Engineer: A methionine in a short loop between helices sits in the middle of this site, on a gene transfer agent family protein from Asticcacaulis.

The target sequence is: MSASDTPLINKARGEVVACIGGKDLRLCVTLKALAELETHFDVTGFEALAAKLATMGAKDVWAVLKALVLDEIELPVLHISLAEAIEAIVAAFRAMNDD

The starting antibody Fv is: VH: QVQLVQSGAEVKKPGASVKVSCKASGYNFDSSVMHWVRQAPGQGLEWMGWIFPFAGVTNYAQKVQGRVTMTADTSTSTAYMDLRSLRSDDTAVYYCARRFYGFGLDVWGQGTTVTVSS VL: DIVMTQTPLSLSVTPGQPASISCKSSQSLVNRYGDTFLYWYLQKPGQPPQLLIYEVSNRASGVPDRFSGSGSGTDFTLKISRVEAEDVGIYYCMQGLEGTGTFGQGTKVEIK

Computed backbone of the complex, before any changes:
């Protein structure tokens, strides 16, 4: 993907770009994403959520990725490996914690 | 190439503590969970717990709860397992093993023998 | 705690013949999203354990297709279609539900 195709992101907001399924996508741990994840895992609070992220199975990974992607795209259309999804998720959570 | 390299064998007396290290290479250390598993001589595998270095979250097996502390140093990509108040039945080989989410414990260290004798 | 029970505990197999190992859990290993947290490991003599099968039936990288896993809920099976000399060792099932871990007792596989 050329530099001209790289999405614009707001790094101060904690947005990141991840190359997944052959596309550069924008991800962010928004308040809406956190609420969706807390519902998915039936937990409250970041420490409890992190514990669930540490123990999630393969199907949980897709729900997490879906909650974090800002772009309006159908993720199943992309041939995304489980490893790509996990690395993208971790990058988004690391960006949330950056100073 | 993903590798986990553990510290060397330890001989301890009852009541002492031991700290086993596990240095990771070839992957993003804080993106995967590190488990600790032990095996007493002639016995099966016993799960001890895990640490998620990204968030510093831990979960310990009930049998060792209160005696174990698992930590991680992301700057050196090294996980540690500290077991206190050692007893003779803590004699075992201690393994670190990476869990890559749904893939299970896909990479194991070589093991560290800890012998607890009076 | 989830109890994992393996049968048999020891298995002596003629080379080239099949082997089958059963693992039963004291409760379902399926989470609300449909993942089943059942894993198989092999510990060859003098080596650390190695992953064979993740989430019931998926072979880990480099694992030959003579190894297959099956089962659901609480009852799981590991099959070796044709046992070879390199397959000797102790086989363990493990549950990983909700961030916990429990190994079965192990099944020692030997060539006779």
């Amino acid at each position: 993907m050329s530099a001209s195709d790289t999405p614009l992101i707001n790094k101060a907001r904690g947005e990141v770009v991840a190359c997944i399924g052959g596309k550069d996508l924008r991800l962010c741990v928004t308040l809406k994403a956190l609420a969706e994840l807390e519902t998915h895992f039936d937990v409250t609070g970041f420490e409890a959520l992190a514990a669930k992220l540490a123990t999630m199975g393969a199907k949980d990974v897709w729900a997490v990725l879906k909650a974090l992607v800002l772009d309006e795209i159908e993720l199943p259309v992309l041939h995304i490996s489980l490893a790509e999804a996990i690395e993208a998720i971790v990058a988004a959570f690391r960006a949330m914690n950056d100073d | 190439q993903v590798q986990l390299v553990q510290s060397g064998a330890e001989v301890k007396k009852p009541g002492a503590s031991v700290k086993v290290s596990c240095k990771a290479s070839g992957y993003n250390f804080d993106s995967s969970v590190m488990h600790w598993v032990r095996q007493a001589p002639g016995q099966g595998l016993e799960w001890m717990g895990w640490i998620f270095p990204f968030a510093g979250v831990t979960n310990y097996a009930q049998k060792v709860q209160g005696r174990v502390t698992m930590t991680a140093d992301t700057s050196t990509s090294t996980a540690y397992m500290d077991l206190r108040s050692l007893r003779s039945d803590d004699t075992a080989v201690y393994y670190c093993a990476r869990r890559f989410y749904g893939f299970g414990l896909d990479v194991w260290g070589q093991g560290t023998t800890v012998t607890v004798s009076s | 705690d989830i109890v994992m029970t393996q049968t048999p505990l020891s298995l002596s197999v003629t080379p080239g013949q099949p082997a089958s190992i059963s693992c039963k859990s004291s409760q379902s290993l399926v989470n609300r999203y449909g993942d089943t947290f059942l894993y198989w490991y092999l510990q060859k003599p003098g080596q650390p354990p190695q992953l064979l099968i993740y989430e019931v039936s998926n072979r880990a990288s480099g694992v030959p297709d003579r190894f297959s896993g099956s089962g659901s809920g609480t009852d799981f099976t590991l099959k070796i279609s044709r046992v070879e000399a390199e397959d000797v060792g102790i086989y363990y099932c493990m549950q990983g539900l909700e961030g916990t871990g429990t190994f079965g007792q192990g099944t020692k596989v030997e060539i006779k």

How do they meet?

Analyst: Every structure and binding effect here comes from prediction, not measurement. VH lies against the target helices bearing A54 and V90, while VL covers the stretch from that methionine, M56, to D60. Numbering is sequential along each chain, with no antibody scheme applied.

Engineer: The starting Fv is our baseline for the first round. Is VH V33L tolerated without loss of affinity?

Analyst: No, predicted affinity falls sharply. The valine, in CDR-H1, rests against target A54. Leucine yields no reliable pose, so I can only infer that a longer side chain lacks room there.

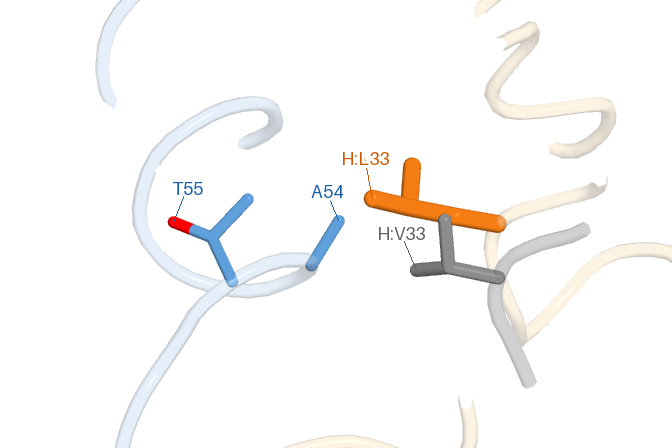
VH V33L beside target A54 and T55, with the old side chain gray, the new one orange and target residues blue. Dashes in these pictures mark polar contacts in a single prediction; some don't hold up in repeat predictions, and the text doesn't count them.

Engineer: If the VH V33W variant were made, would it lose grip on the target?

Analyst: Yes, its modelled grip loosens greatly. Tryptophan cannot be placed with confidence where valine meets target A54. Both larger residues fare badly, which suggests a tight space, and valine stays.

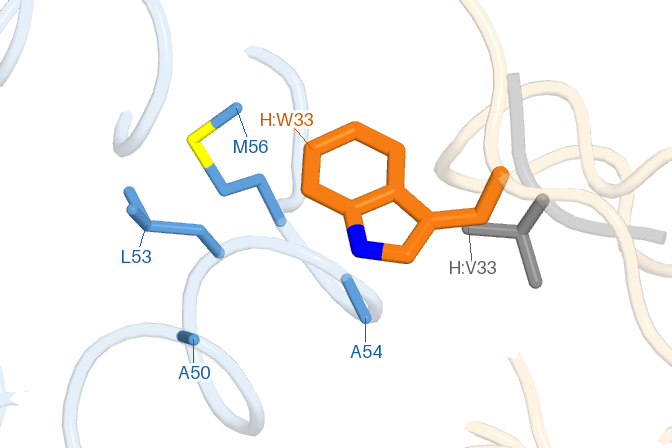
VH V33W with target A50, L53, A54 and M56.

Engineer: Is the VH N28S variant a poorer binder than the baseline?

Analyst: No, it is predicted to be equivalent. The CDR-H1 asparagine hydrogen-bonds to target R94, whereas serine only grazes R94 and V90. Packing shifts elsewhere too, with VH F54 reaching target N97 and VH F100 leaving target A83. The hydrogen bond seems dispensable, but the baseline keeps asparagine.

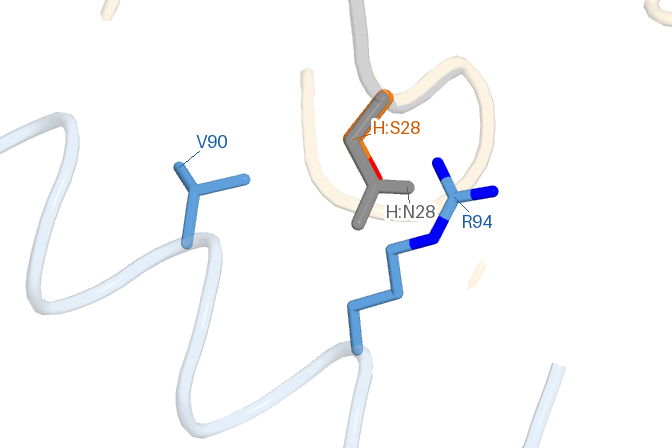
VH N28S near target V90 and R94, with the old binder laid onto the new pose.

Engineer: Would VH V57H disrupt binding?

Analyst: Yes, computed binding is weaker. This CDR-H2 valine sits against target A51, and the histidine variant has no dependable pose. A compact nonpolar group probably suits that alanine better than a polar ring, so valine remains.

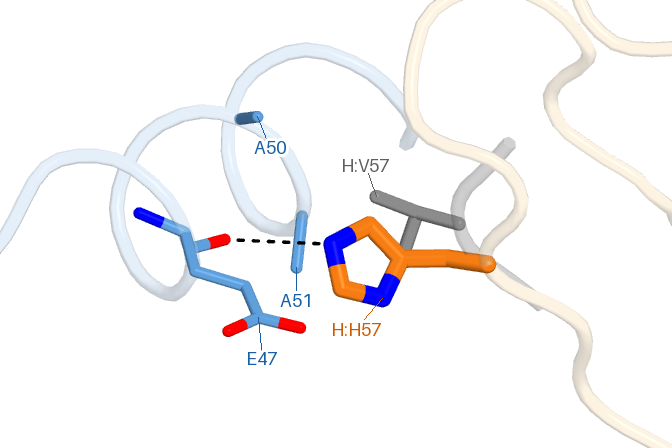
VH V57H with target E47, A50 and A51.

Engineer: Is VL D35P tolerated without loss of affinity?

Analyst: No, a large loss is predicted. The CDR-L1 aspartate lies against target G57 and K59 and hydrogen-bonds to the backbone of A58 and K59, though it sits near the like charge of target D60. Proline gives no trustworthy pose. It lacks a polar side chain for those bonds and may also distort the loop.

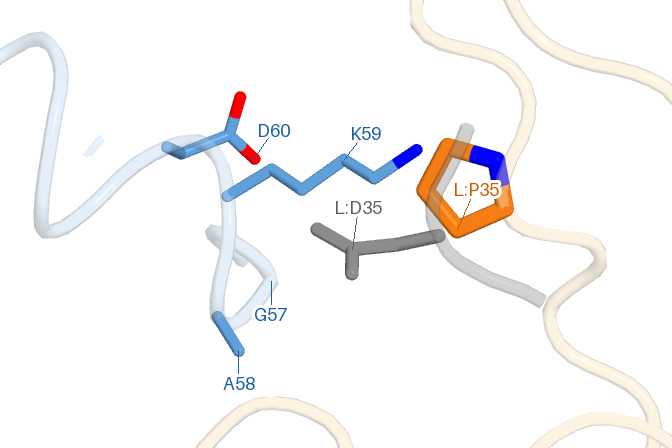
VL D35P with target G57, A58, K59 and D60.

Engineer: Would a VL D35N variant lose its grip?

Analyst: No, its predicted grip tightens. Asparagine keeps the aspartate's packing and backbone bonds, and it hydrogen-bonds to target D60 where negative charges previously faced each other. That exchange probably explains the gain, which comes even though VH D30 loses its salt bridge to target R94 amid other shifts. VL D35N joins the baseline.

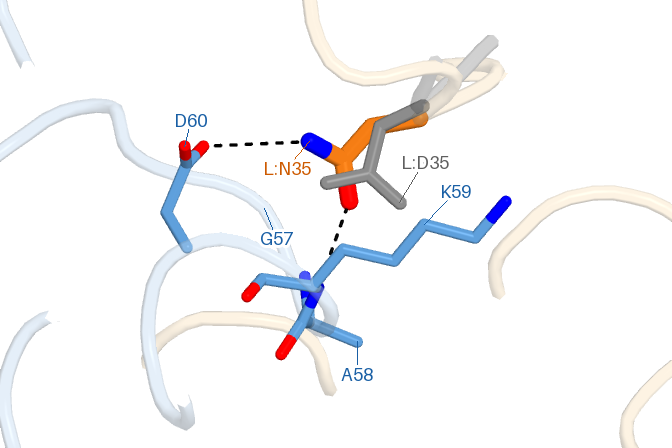
VL D35N with target G57, A58, K59 and D60.

Engineer: Is VH F52M a poorer binder than this new baseline?

Analyst: Yes, it is modelled as poorer. The CDR-H2 phenylalanine covers target A50, L53 and A54. Methionine keeps the alanines but misses L53, and nearby VH F54 loses contact with target F93. The ring may both cover the helix and support its neighbour, and it stays.

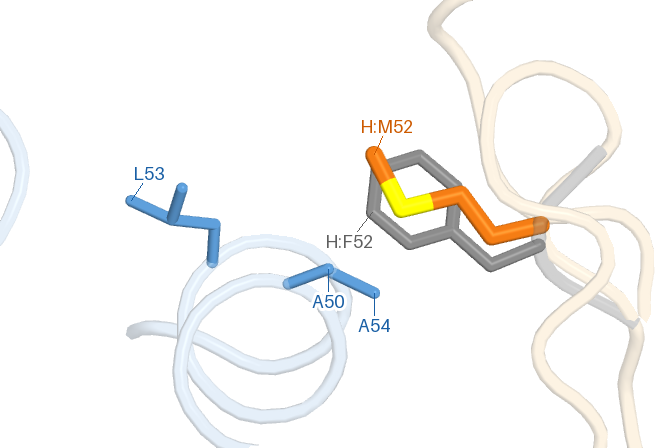
VH F52M against target A50, L53 and A54.

Engineer: Would VL Y33H disrupt binding?

Analyst: No, it enhances predicted binding. In the baseline, this CDR-L1 tyrosine leans on target H40 and hydrogen-bonds to its backbone. Histidine does the same and adds a hydrogen bond to target D60, again suggesting that this carboxylate rewards a polar partner. VL Y33H is carried forward alongside VL D35N.

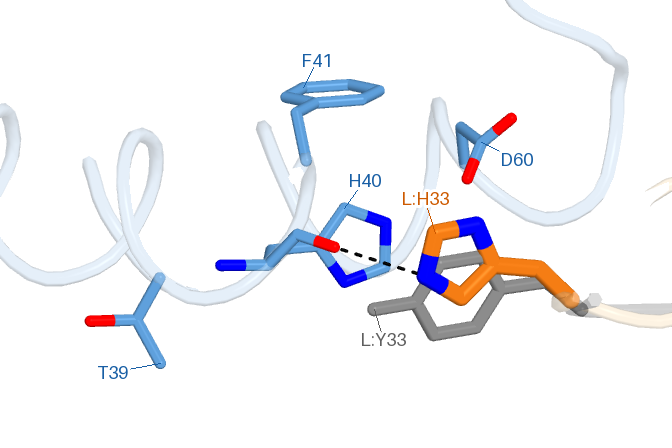
VL Y33H among target T39, H40, F41 and D60.

Engineer: Is VL F37Y tolerated with affinity intact?

Analyst: No, computed affinity drops. The CDR-L1 phenylalanine lies over target M56 and G57. Tyrosine keeps that packing and adds hydrogen bonds to the backbone of target T55 and G57, so the contacts don't explain the loss. Stripping water from the hydroxyl might cost more than those bonds return. Phenylalanine stays.

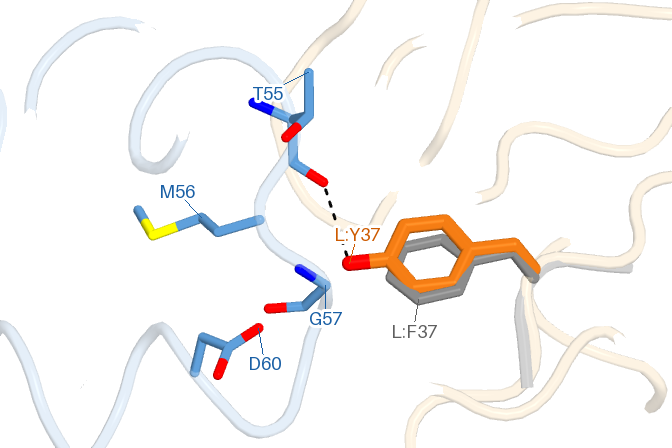
VL F37Y with target T55, M56, G57 and D60.

Engineer: If VL H33T were made, would it lose grip?

Analyst: No, its expected grip is about the same. Threonine gives up histidine's bond to the backbone of target H40, yet still touches that residue and hydrogen-bonds to target D60. The D60 bond therefore looks more important than having a ring. Histidine remains in the baseline.

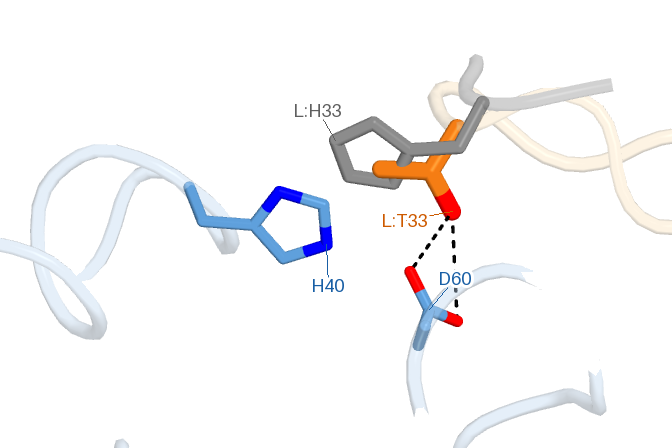
VL H33T beside target H40 and D60.

Engineer: Is the VH G102E variant a poorer binder than the baseline?

Analyst: Yes, far poorer by prediction. The CDR-H3 glycine only skims target M56, G57 and A58. Glutamate presses against target A58 and L82, while VH N28 loses target V90 and R94, and VH F52 loses target A50. A charged side chain on this nonpolar patch plausibly pushes VH out of position, so glycine stays.

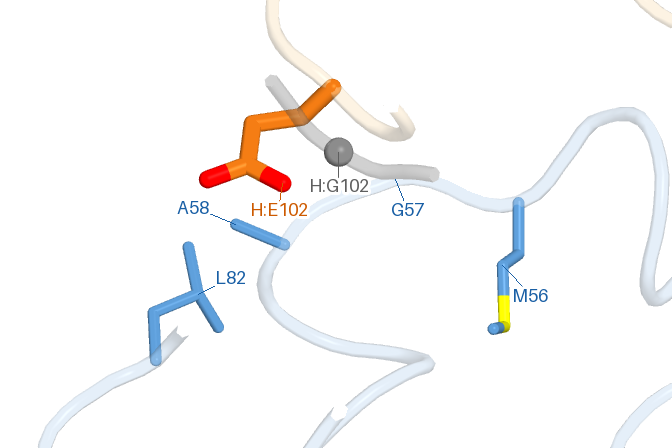
VH G102E with target M56, G57, A58 and L82.

Engineer: Would the reversion VL N35D disrupt binding?

Analyst: Yes, modelled binding weakens. Aspartate still bonds to the backbone of target A58 and K59, but the hydrogen bond to target D60 gives way to neighbouring like charges. This supports repulsion as the aspartate's drawback, even with histidine now at VL 33. Asparagine is retained.

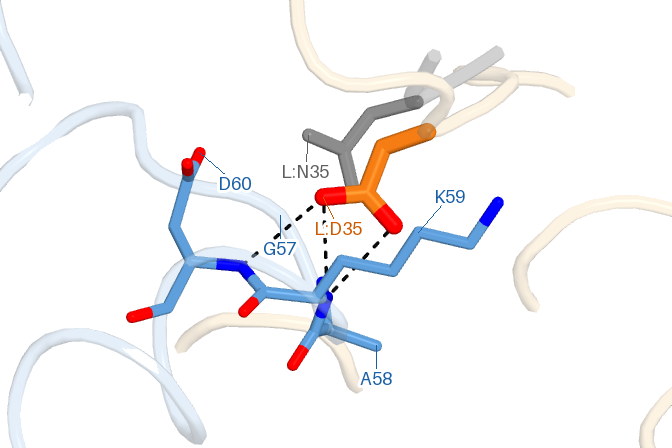
VL N35D with target G57, A58, K59 and D60.

Engineer: Is VL R32K tolerated without loss of affinity?

Analyst: Yes, predicted affinity is essentially unchanged. The CDR-L1 arginine hydrogen-bonds to the backbone of target H40, while lysine merely brushes H40, F41 and D42. That bond apparently adds little. With no gain, the mutation is not adopted.

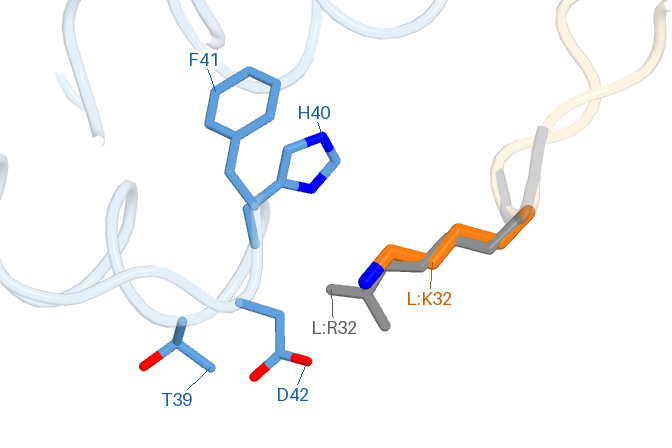
VL R32K near target T39, H40, F41 and D42.

Engineer: Would a VH Y101G variant lose grip on the target?

Analyst: No, its computed grip tightens. The CDR-H3 tyrosine contacts target M56, I86 and V90, whereas glycine hardly reaches M56 and I86. Its neighbour VH F100 gains contact with target E87. The contacts alone don't explain a gain from removing so much packing, but less bulk or a more flexible backbone may let the loop settle better. VH Y101G enters the baseline.

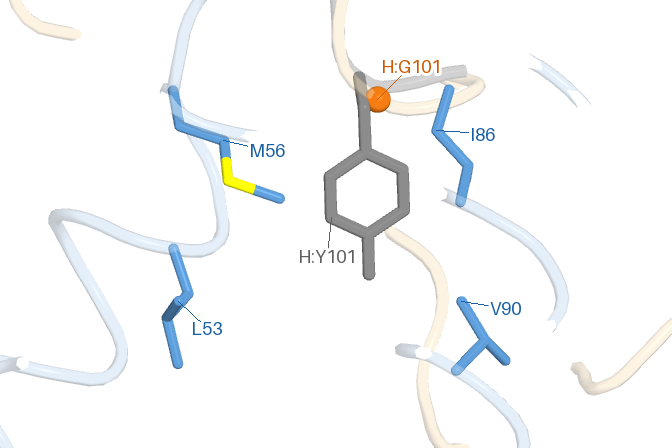
VH Y101G with target L53, M56, I86 and V90.

Engineer: Is VH R99N a poorer binder than that baseline?

Analyst: Yes, it is predicted to be poorer. The CDR-H3 arginine lies along target T55 and hydrogen-bonds to the backbone of A54 and M56. Asparagine keeps only the A54 bond. VH F100 and VH F103 also lose target A83, and VL Y54 loses target L82. Arginine's reach seems to anchor the loop, and it stays.

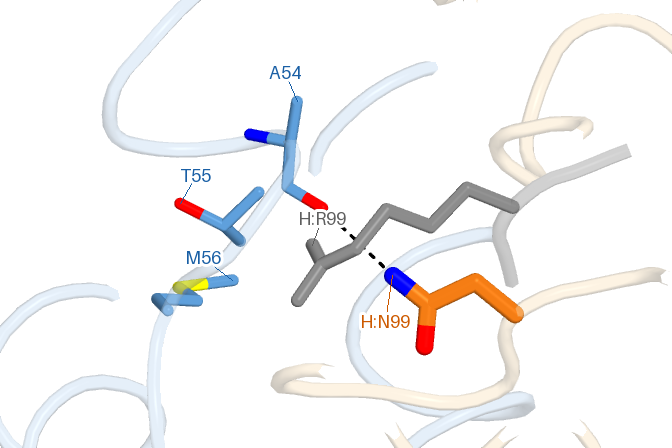
VH R99N beside target A54, T55 and M56.

Engineer: Would VL N35K disrupt binding?

Analyst: Yes, predicted binding suffers severely. Asparagine bonds to target D60 and the backbone of A58 and K59, while lysine produces no credible pose. A positive charge near D60 might look attractive, but the position appears to need a short polar group that fits against the backbone. The baseline is unchanged.

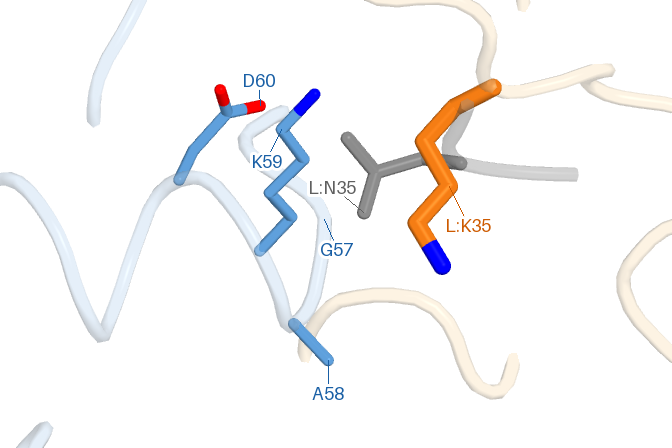
VL N35K with target G57, A58, K59 and D60.

Engineer: Is VH F52V tolerated without a cost in affinity?

Analyst: No, modelled affinity declines. Phenylalanine rests on target A50 and A54, which valine scarcely reaches. As with methionine, VH F54 also loses target F93, strengthening the inference that the ring at VH 52 supports its neighbour. Phenylalanine is kept.

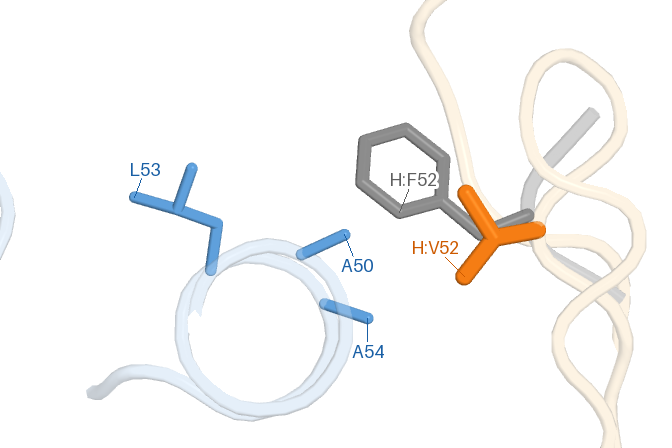
VH F52V against target A50, L53 and A54.

Engineer: If VH A55T were made, would it lose grip?

Analyst: Yes, its predicted grip loosens greatly. The CDR-H2 alanine lightly touches target F46 and A50. Threonine grazes only A50, and VH V57 comes away from target A51. These modest changes don't fully explain so large a loss, though a branched side chain may disturb the loop's shape. Alanine stays.

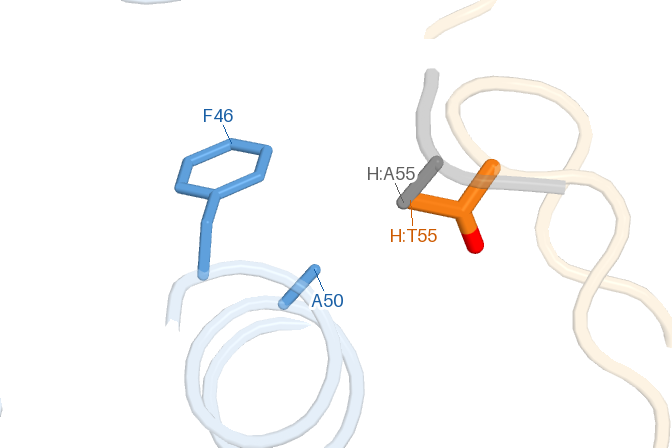
VH A55T near target F46 and A50.

Engineer: Which design comes out best across the rounds?

Analyst: The one carrying VH Y101G, VL Y33H and VL D35N. It is predicted to bind far better than the starting Fv, with a confidently modelled interface.

Its sequence is: VH: QVQLVQSGAEVKKPGASVKVSCKASGYNFDSSVMHWVRQAPGQGLEWMGWIFPFAGVTNYAQKVQGRVTMTADTSTSTAYMDLRSLRSDDTAVYYCARRFGGFGLDVWGQGTTVTVSS VL: DIVMTQTPLSLSVTPGQPASISCKSSQSLVNRHGNTFLYWYLQKPGQPPQLLIYEVSNRASGVPDRFSGSGSGTDFTLKISRVEAEDVGIYYCMQGLEGTGTFGQGTKVEIK

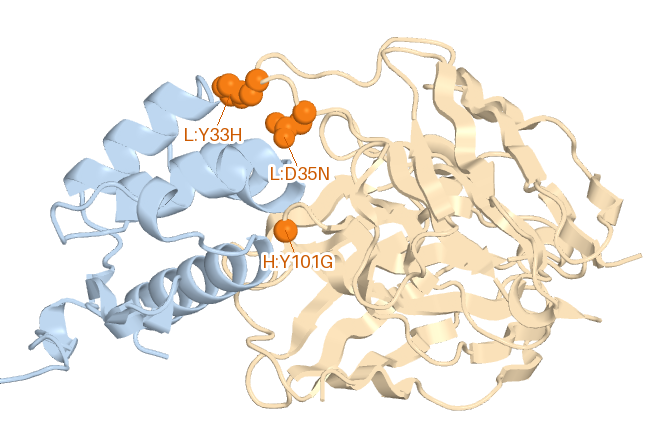
The whole final complex, with the target pale blue, the binder pale orange and the side chains that differ from the start as orange spheres.

Engineer: What does this target want from a binder?

Analyst: The predictions favor hydrogen-bonding partners for target D60: asparagine at VL 35, and histidine or threonine at VL 33. Around target M56, they favor phenylalanine at VL 37 and the long arginine at VH 99.

On the target's alanine-rich helix face, they favor compact valines at VH 33 and VH 57, phenylalanine at VH 52 and alanine at VH 55. In CDR-H3, glycines are preferred at VH 101 and VH 102, with the flanking phenylalanines covering target A83 and I86. VH 28 tolerates serine and VL 32 tolerates lysine.

The changes to avoid are extra bulk at VH 33, 55 or 57, glutamate at VH 102, losing the ring at VH 52, shortening VH 99, a hydroxyl at VL 37, and aspartate, lysine or proline at VL 35. Overall, the predictions favor side chains that match the local space and charge over those that simply add contacts.